# Designing a nanobody against a glyoxalase

The target is a glyoxalase from Actinomycetes.

Target sequence: MASPARGKVTWFELASSDVARAAEFYGELFGWEFNGDVDIYLAASPVEGGIAGGIIPATPDVGSYATFGVEVDDVDDTYARALDKGATSVVAPTDNPGGVRSAYLRDADGSLFAIYRFGASSS

Starting nanobody: QLQLVESGGGLVQAGGSLRLSCTASGSIYDMGWFRQGPGKEREFVAVIRWVGGSTYYVDSVKGRFTISRDNAKNTLYLQMNSLKSEDTAVYYCAAGGSGLTGDWAYWGKGTRVTVSS

Predicted starting complex, target first:
């Protein structure tokens, strides 16, 4: 059986109860610039050498967080393997409107992470 | 505020090629292409990351379509080769990214591509 590819962290994500205030905070603190809609998603422009990411509105179910996303070849397969290794599901694999298939999990110690791949249909 | 204008659509025979362009009115980070065929929902086609230029494609266009970007001109391109009738759609430029769970904030009005047999 082939070894799994080394996973890249290529995304950071902040969930905030006040996206505009969060963008102002990180903009003043780190000089980040933002594009987008505060009610949907604000993309942060990382400096050279950084990774892409942004701020979304927090939901009552999960609340505020800071997390990362690992780009994977197959979200469903990785999700199933994570559960087999003791992770718990937060959001099952979902095709999102922006063309991303993603899932969110907590490892056995409760740390949140996401896995994703571009190529999902938007609808 | 941010405006995206697509061009380059048209009628082409199957097996042919077209190059789409999308010019943004200002600097923007992630950009991508989506399409909506007759009677179908809008679907993801390709995206190019701002940093590093990493590209991603829906499986049905891999090897046939190439996304690229000229940052000096604020212009996104989609080179479409080996076109098939199922590629017939209105192609939309999108910008700003969507995160992992959302939709994109900025959209062009689209350019029509018709692939005839």
């Amino acid at each position: 059986m082939a070894s799994p590819a080394r996973g890249k962290v290529t995304w950071f994500e902040l969930a905030s109860s006040d996206v505009a205030r969060a963008a102002e905070f990180y903009g003043e603190l780190f000089g980040w610039e933002f594009n987008g809609d505060v009610d949907i998603y604000l993309a942060a422009s990382p400096v050279e050498g950084g990774i892409a990411g942004g701020i979304i509105p927090a939901t009552p179910d999960v609340g505020s967080y800071a997390t990362f996303g690992v780009e994977v070849d197959d979200v469903d397969d990785t999700y199933a393997r994570a559960l087999d290794k003791g992770a718990t599901s937060v959001v099952a694999p979902t095709d999102n409107p922006g063309g991303v298939r993603s899932a969110y999990l907590r490892d056995a110690d409760g740390s949140l992470f996401a896995i994703y791949r571009f190529g999902a249909s938007s609808s | 505020q941010l405006q995206l204008v697509e061009s380059g659509g048209g009628l082409v025979q199957a097996g042919g090629s077209l190059r789409l362009s999308c010019t943004a009115s200002g600097s923007i980070y992630d950009m991508g292409w989506f399409r909506q065929g007759p009677g179908k929902e809008r679907e993801f086609v390709a995206v190019i990351r701002w940093v590093g230029g990493s590209t991603y494609y829906v499986d049905s266009v891999k090897g046939r379509f190439t996304i690229s970007r000229d940052n000096a001109k604020n212009t996104l391109y989609l080179q479409m080769n080996s076109l098939k009738s199922e590629d017939t759609a209105v192609y939309y430029c999108a910008a700003g990214g969507s995160g992992l769970t959302g939709d994109w904030a900025y959209w062009g009005k689209g350019t029509r591509v018709t692939v005839s047999s």

Nothing here is measured in a laboratory: all structures and binding effects are computational predictions.

## The CDR3 loop and the target's strands

Binder Leu100 lies against target Trp11, Tyr104 and Tyr116, with backbone hydrogen bonds to target Asn96 and Ser102. What does L100T do?

Prediction: A large loss in predicted affinity, so the starting design remains the current lead. The mutant cannot be placed reliably, but threonine is probably too short and polar for this aromatic pocket.

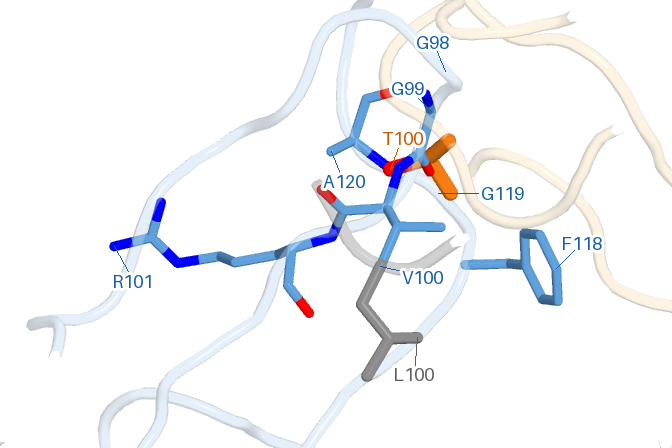
L100T laid onto the earlier pose near target Gly98, Val100 and Phe118, with the old side chain gray, the new one orange and target residues blue. These views use one predicted model apiece and draw its polar contacts as dashes; the text goes by what most predictions agree on, which may be fewer bonds.

Binder Ala105 only grazes target Asp37. How does A105N fare?

Prediction: It is predicted to be neutral and is not kept. Asparagine touches target Gly36 and hydrogen-bonds to the backbone of target Tyr41, while binder Trp50 and Val51 reach target Pro46. The new bond may merely repay the cost of shedding water.

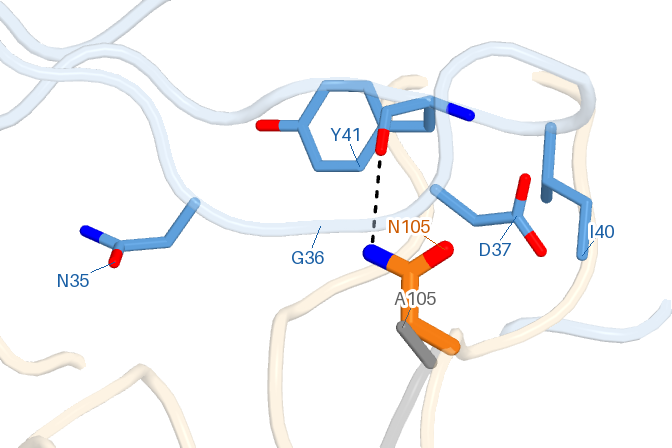
A105N with target Gly36, Asp37 and Tyr41.

Binder Gly99 makes faint contact with target Trp11, Tyr41 and Val100. What follows from G99P?

Prediction: The modelled interaction gets stronger, and this mutant becomes the current lead. Proline rests against target Trp11, Tyr116 and Phe118. The pose shifts: among other changes, binder Gly96 gains a backbone hydrogen bond to target Tyr41, and binder Gly102 loses one to target Gly98. The ring probably fills a hydrophobic gap and may stiffen the loop.

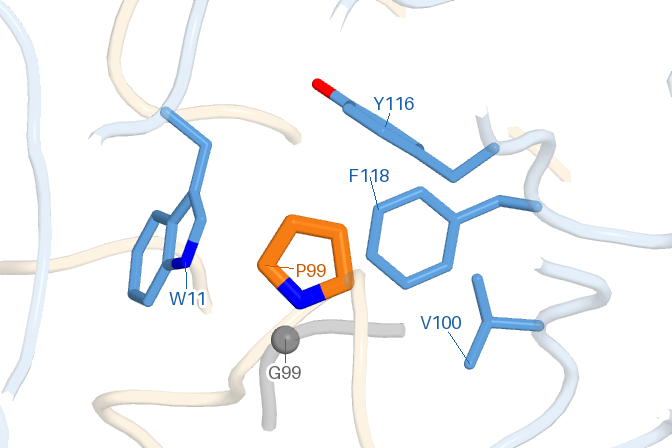
G99P, with the old binder laid onto the new pose, beside target Trp11, Tyr116 and Phe118.

Binder Pro99 now meets those aromatics, Leu100 also reaches target Glu13 and Ala114, and binder Gly102 skims the target around Pro97. What about P99M+L100M+G102F?

Prediction: Predicted affinity is much lower, and the mutant is dropped. Binder Met99 retains only target Trp11, binder Met100 loses target Tyr116, and binder Phe102 finds target Ile56. Poorer aromatic packing is a plausible cause, though no single mutation can be blamed.

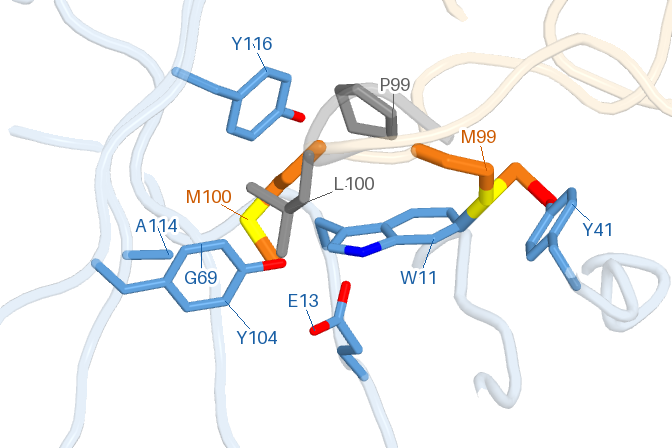
P99M and L100M with target Trp11, Tyr104 and Tyr116.

## The Pro46 edge and the aromatic pocket

Binder Trp50 leans on target Pro46. Does W50Y change anything?

Prediction: The modelled interaction holds steady, and tryptophan stays. Tyrosine touches the same proline, suggesting that either aromatic ring serves.

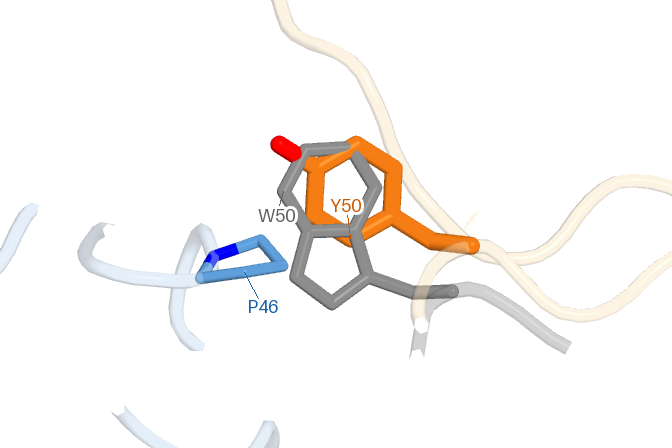
W50Y beside target Pro46.

Binder Gly97 scarcely reaches target Trp11 and Tyr41. What would you expect of G97P?

Prediction: There is no clear predicted gain or loss, so glycine remains. This proline is just as peripheral, apparently filling no gap. Binder Ser98 gains a backbone hydrogen bond to target Tyr41, while binder Tyr56 loses its bond to target Glu71.

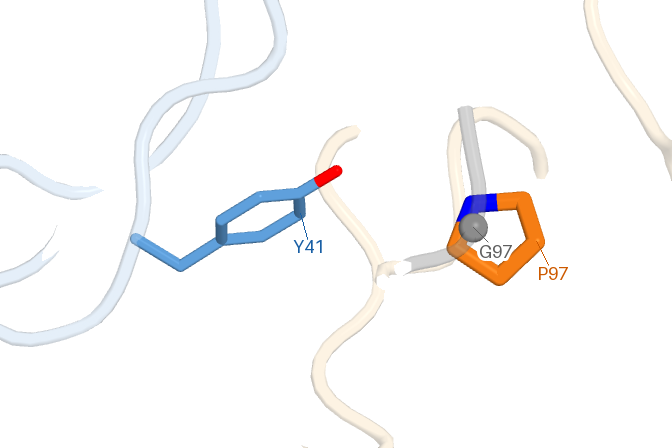
G97P near target Tyr41.

Binder Leu100 sits among target Trp11, Glu13, Tyr104, Ala114 and Tyr116. How does this pocket respond to L100H?

Prediction: The mutation is predicted to weaken binding and is discarded. Histidine keeps those neighbours, adds target Gly69 and hydrogen-bonds to target Glu13, so the contacts alone do not explain the loss. Burying a polar ring may cost more than the bond returns.

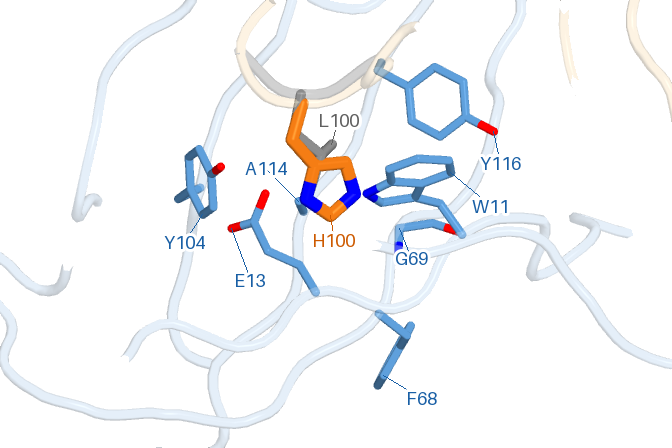
L100H among target Trp11, Glu13, Gly69, Tyr104 and Tyr116.

## The target's loops from Asn35 to Ala52

Binder Tyr29 hydrogen-bonds to target Ser45 and touches Pro46 beside it. Binder Asp103 contacts target Tyr41, and binder Tyr106 hydrogen-bonds to target Asn35. Where does Y29N+D103K+Y106I take the design?

Prediction: Predicted affinity is higher, and all three mutations enter the current lead. Binder Asn29 meets target Ala52, Lys103 spans target Ile40 and Tyr41, and Ile106 rests on target Asn35. Both tyrosine hydrogen bonds disappear, but binder Leu2 gains a backbone bond to that asparagine, and binder Ala105 reaches target Tyr41. The surfaces may fit more closely, though the credit cannot be divided.

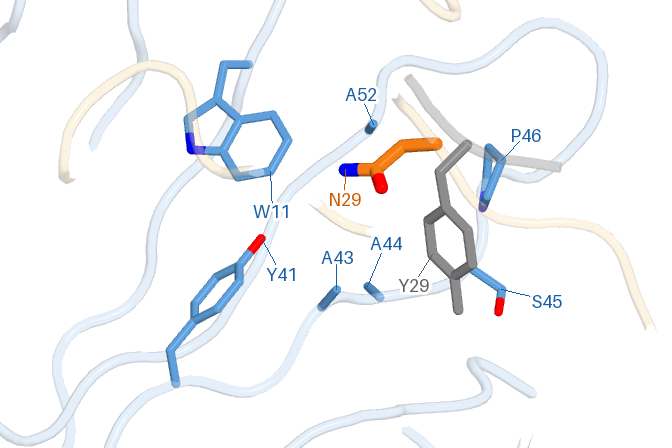
Y29N with target Ser45, Pro46 and Ala52.

Binder Ile28 also lies against target Asn35. What is the effect of I28T?

Prediction: Predicted affinity is about the same, and isoleucine is retained. Threonine gives up that contact and only brushes target Pro46, so the original contact seems to contribute little.

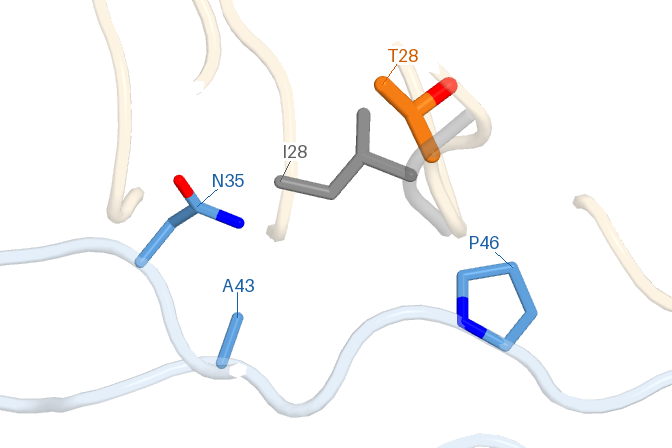
I28T with target Asn35, Ala43 and Pro46.

Binder Trp104 has only glancing contact with target Tyr41 and Gly98. What happens with W104Y?

Prediction: This mutation is predicted to be beneficial and joins the current lead. Tyrosine does no more than graze target Tyr41, so the contacts leave the gain unexplained.

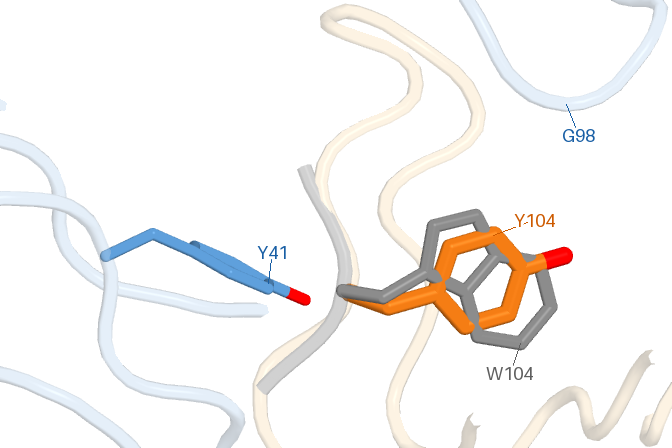
W104Y with target Tyr41 and Gly98.

Binder Trp50 still touches target Pro46. How does W50Y behave in this background?

Prediction: Again it is predicted to be neutral and is not adopted. The proline contact persists, supporting the idea that the two rings are interchangeable here.

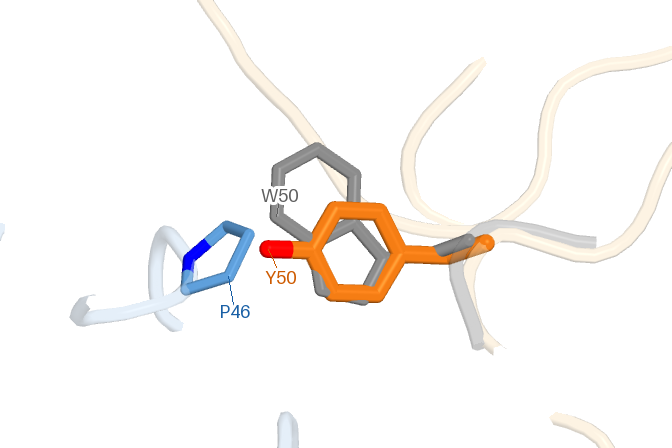
W50Y next to target Pro46.

## The Phe118 patch and the Tyr41 flank

Binder Tyr56 rests on target Phe118. What comes of Y56L?

Prediction: The modelled interaction gets weaker, so tyrosine stays. Leucine touches target Gly99, Phe118 and Gly119, but binder Phe44 loses its contact with target Gly99. An aromatic partner may suit the phenylalanine better, or leucine may disturb the neighbouring packing.

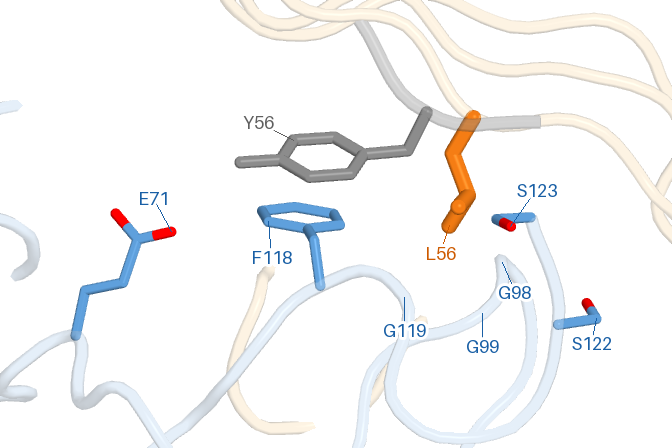
Y56L with target Gly99, Phe118 and Gly119.

Binder Lys103 runs alongside target Ile40 and Tyr41. Does K103A matter?

Prediction: Modelled binding is essentially unchanged, and the current lead keeps lysine. Alanine still touches target Tyr41, suggesting that neither the positive charge nor the reach to target Ile40 is essential.

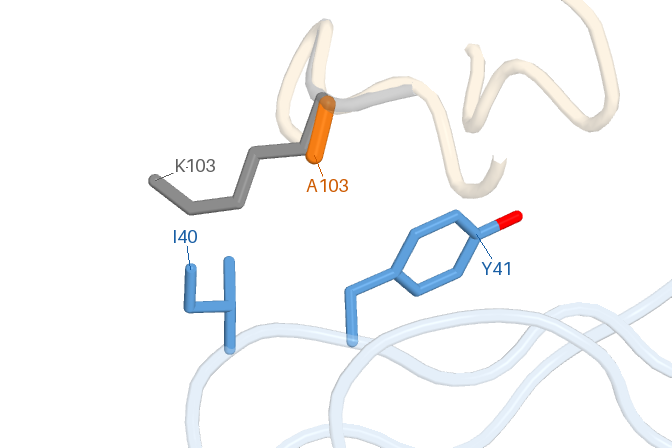
K103A with target Ile40 and Tyr41.

## Across the pocket and its rims

Binder Asn29 contacts target Ala52, binder Leu100 occupies the aromatic pocket, and binder Thr101 hovers near target Glu13, Asn96, Pro97 and Tyr104. How does N29G+L100M+T101L compare?

Prediction: The combination is predicted to be deleterious and is set aside. Glycine loses target Ala52, methionine preserves the pocket contacts, and the new leucine makes only faint ones. Binder Ser27, Trp50 and Val51 gain contacts, while binder Lys103 loses target Tyr41. Added flexibility from glycine and methionine could be costly, but their effects are not separated.

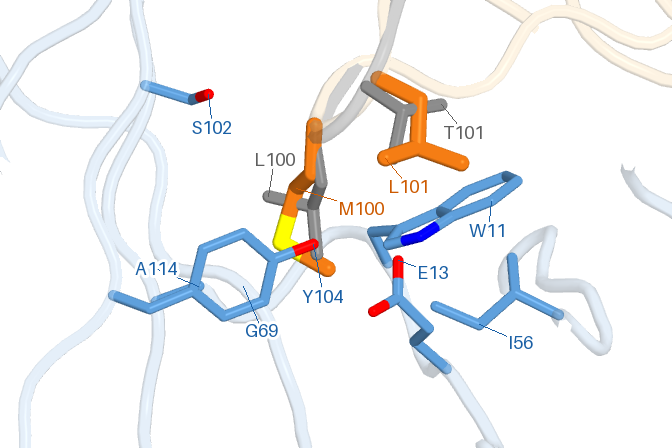
L100M and T101L with target Trp11, Glu13, Ile56 and Tyr104.

Binder Gly96 hydrogen-bonds through its backbone to target Tyr41. What does G96W bring?

Prediction: A predicted loss, leaving the current lead unchanged. Tryptophan keeps the bond and reaches target Ala43, Ser45 and Pro46, but binder Gln1 and Leu2 lose their hydrogen bonds to target Gly36 and Asn35, respectively. The bulky ring probably displaces the binder's N-terminus from that loop.

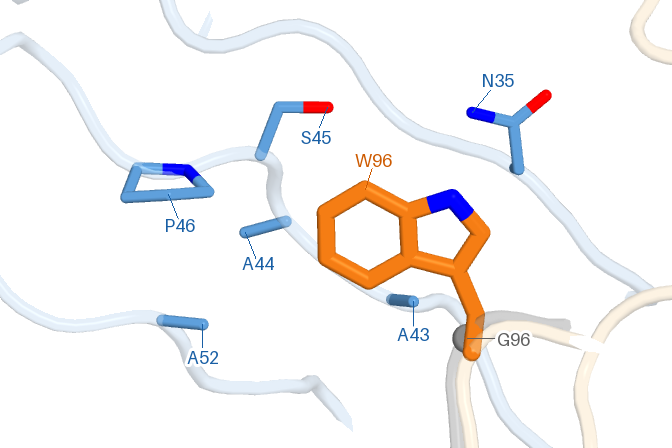
G96W with target Asn35, Ala43, Ser45 and Pro46.

Binder Arg49 forms a salt bridge with target Glu71, hydrogen-bonds to target Tyr116 and lies against target Phe118. Binder Tyr104 grazes target Tyr41, and binder Ile106 touches target Asn35. What do you make of R49D+Y104W+I106Y?

Prediction: The modelled interaction gets far weaker, and the mutant is rejected. Binder Asp49 has no lasting contact, Trp104 skims target Gly98, and Tyr106 bonds to the backbone of target Gly36 as binder Gln1 lets go. Losing the salt bridge and placing an acid near target Glu71 is a likely cause, but R49D is not tested alone, and Y104W also undoes an earlier predicted gain.

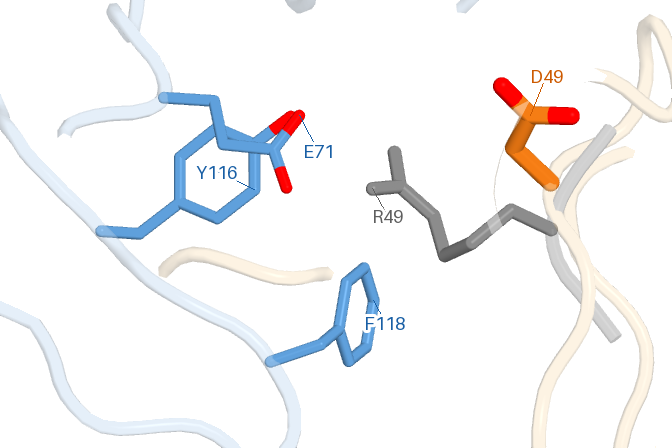
R49D with target Glu71, Tyr116 and Phe118.

## The whole interface

The best design overall carries Y29N+G99P+D103K+W104Y+Y106I. Its predicted affinity is far higher than that of the starting nanobody, and its interface is modelled with confidence.

Final sequence: QLQLVESGGGLVQAGGSLRLSCTASGSINDMGWFRQGPGKEREFVAVIRWVGGSTYYVDSVKGRFTISRDNAKNTLYLQMNSLKSEDTAVYYCAAGGSPLTGKYAIWGKGTRVTVSS

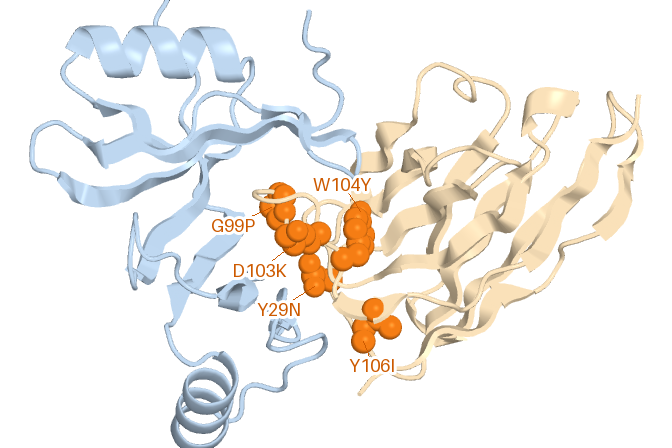
The final complex, with the target pale blue, the binder pale orange and side chains that differ from the start as orange spheres.

What does this target want from a binder? The predictions favor nonpolar side chains against the aromatic surface around target Trp11 and Tyr116: proline at binder position 99 and leucine at 100. Beside them, they favor tyrosine at 56 against target Phe118 and, on less direct evidence, arginine at 49 opposite target Glu71.

At the binder's periphery, they favor glycine at 96, tyrosine over tryptophan at 104, and Asn29, Lys103 and Ile106 as a set, although alanine also serves at 103. Binder positions 28, 50, 97 and 105 tolerate the replacements tried.

The predictions argue against polar residues at binder position 100, bulk at 96 and probably an acid at 49. Methionine at 99 or 100 is suspect, though it appears only in combinations. Extra contacts alone do not ensure a predicted gain, especially when they bury a polar group or disturb a neighbour.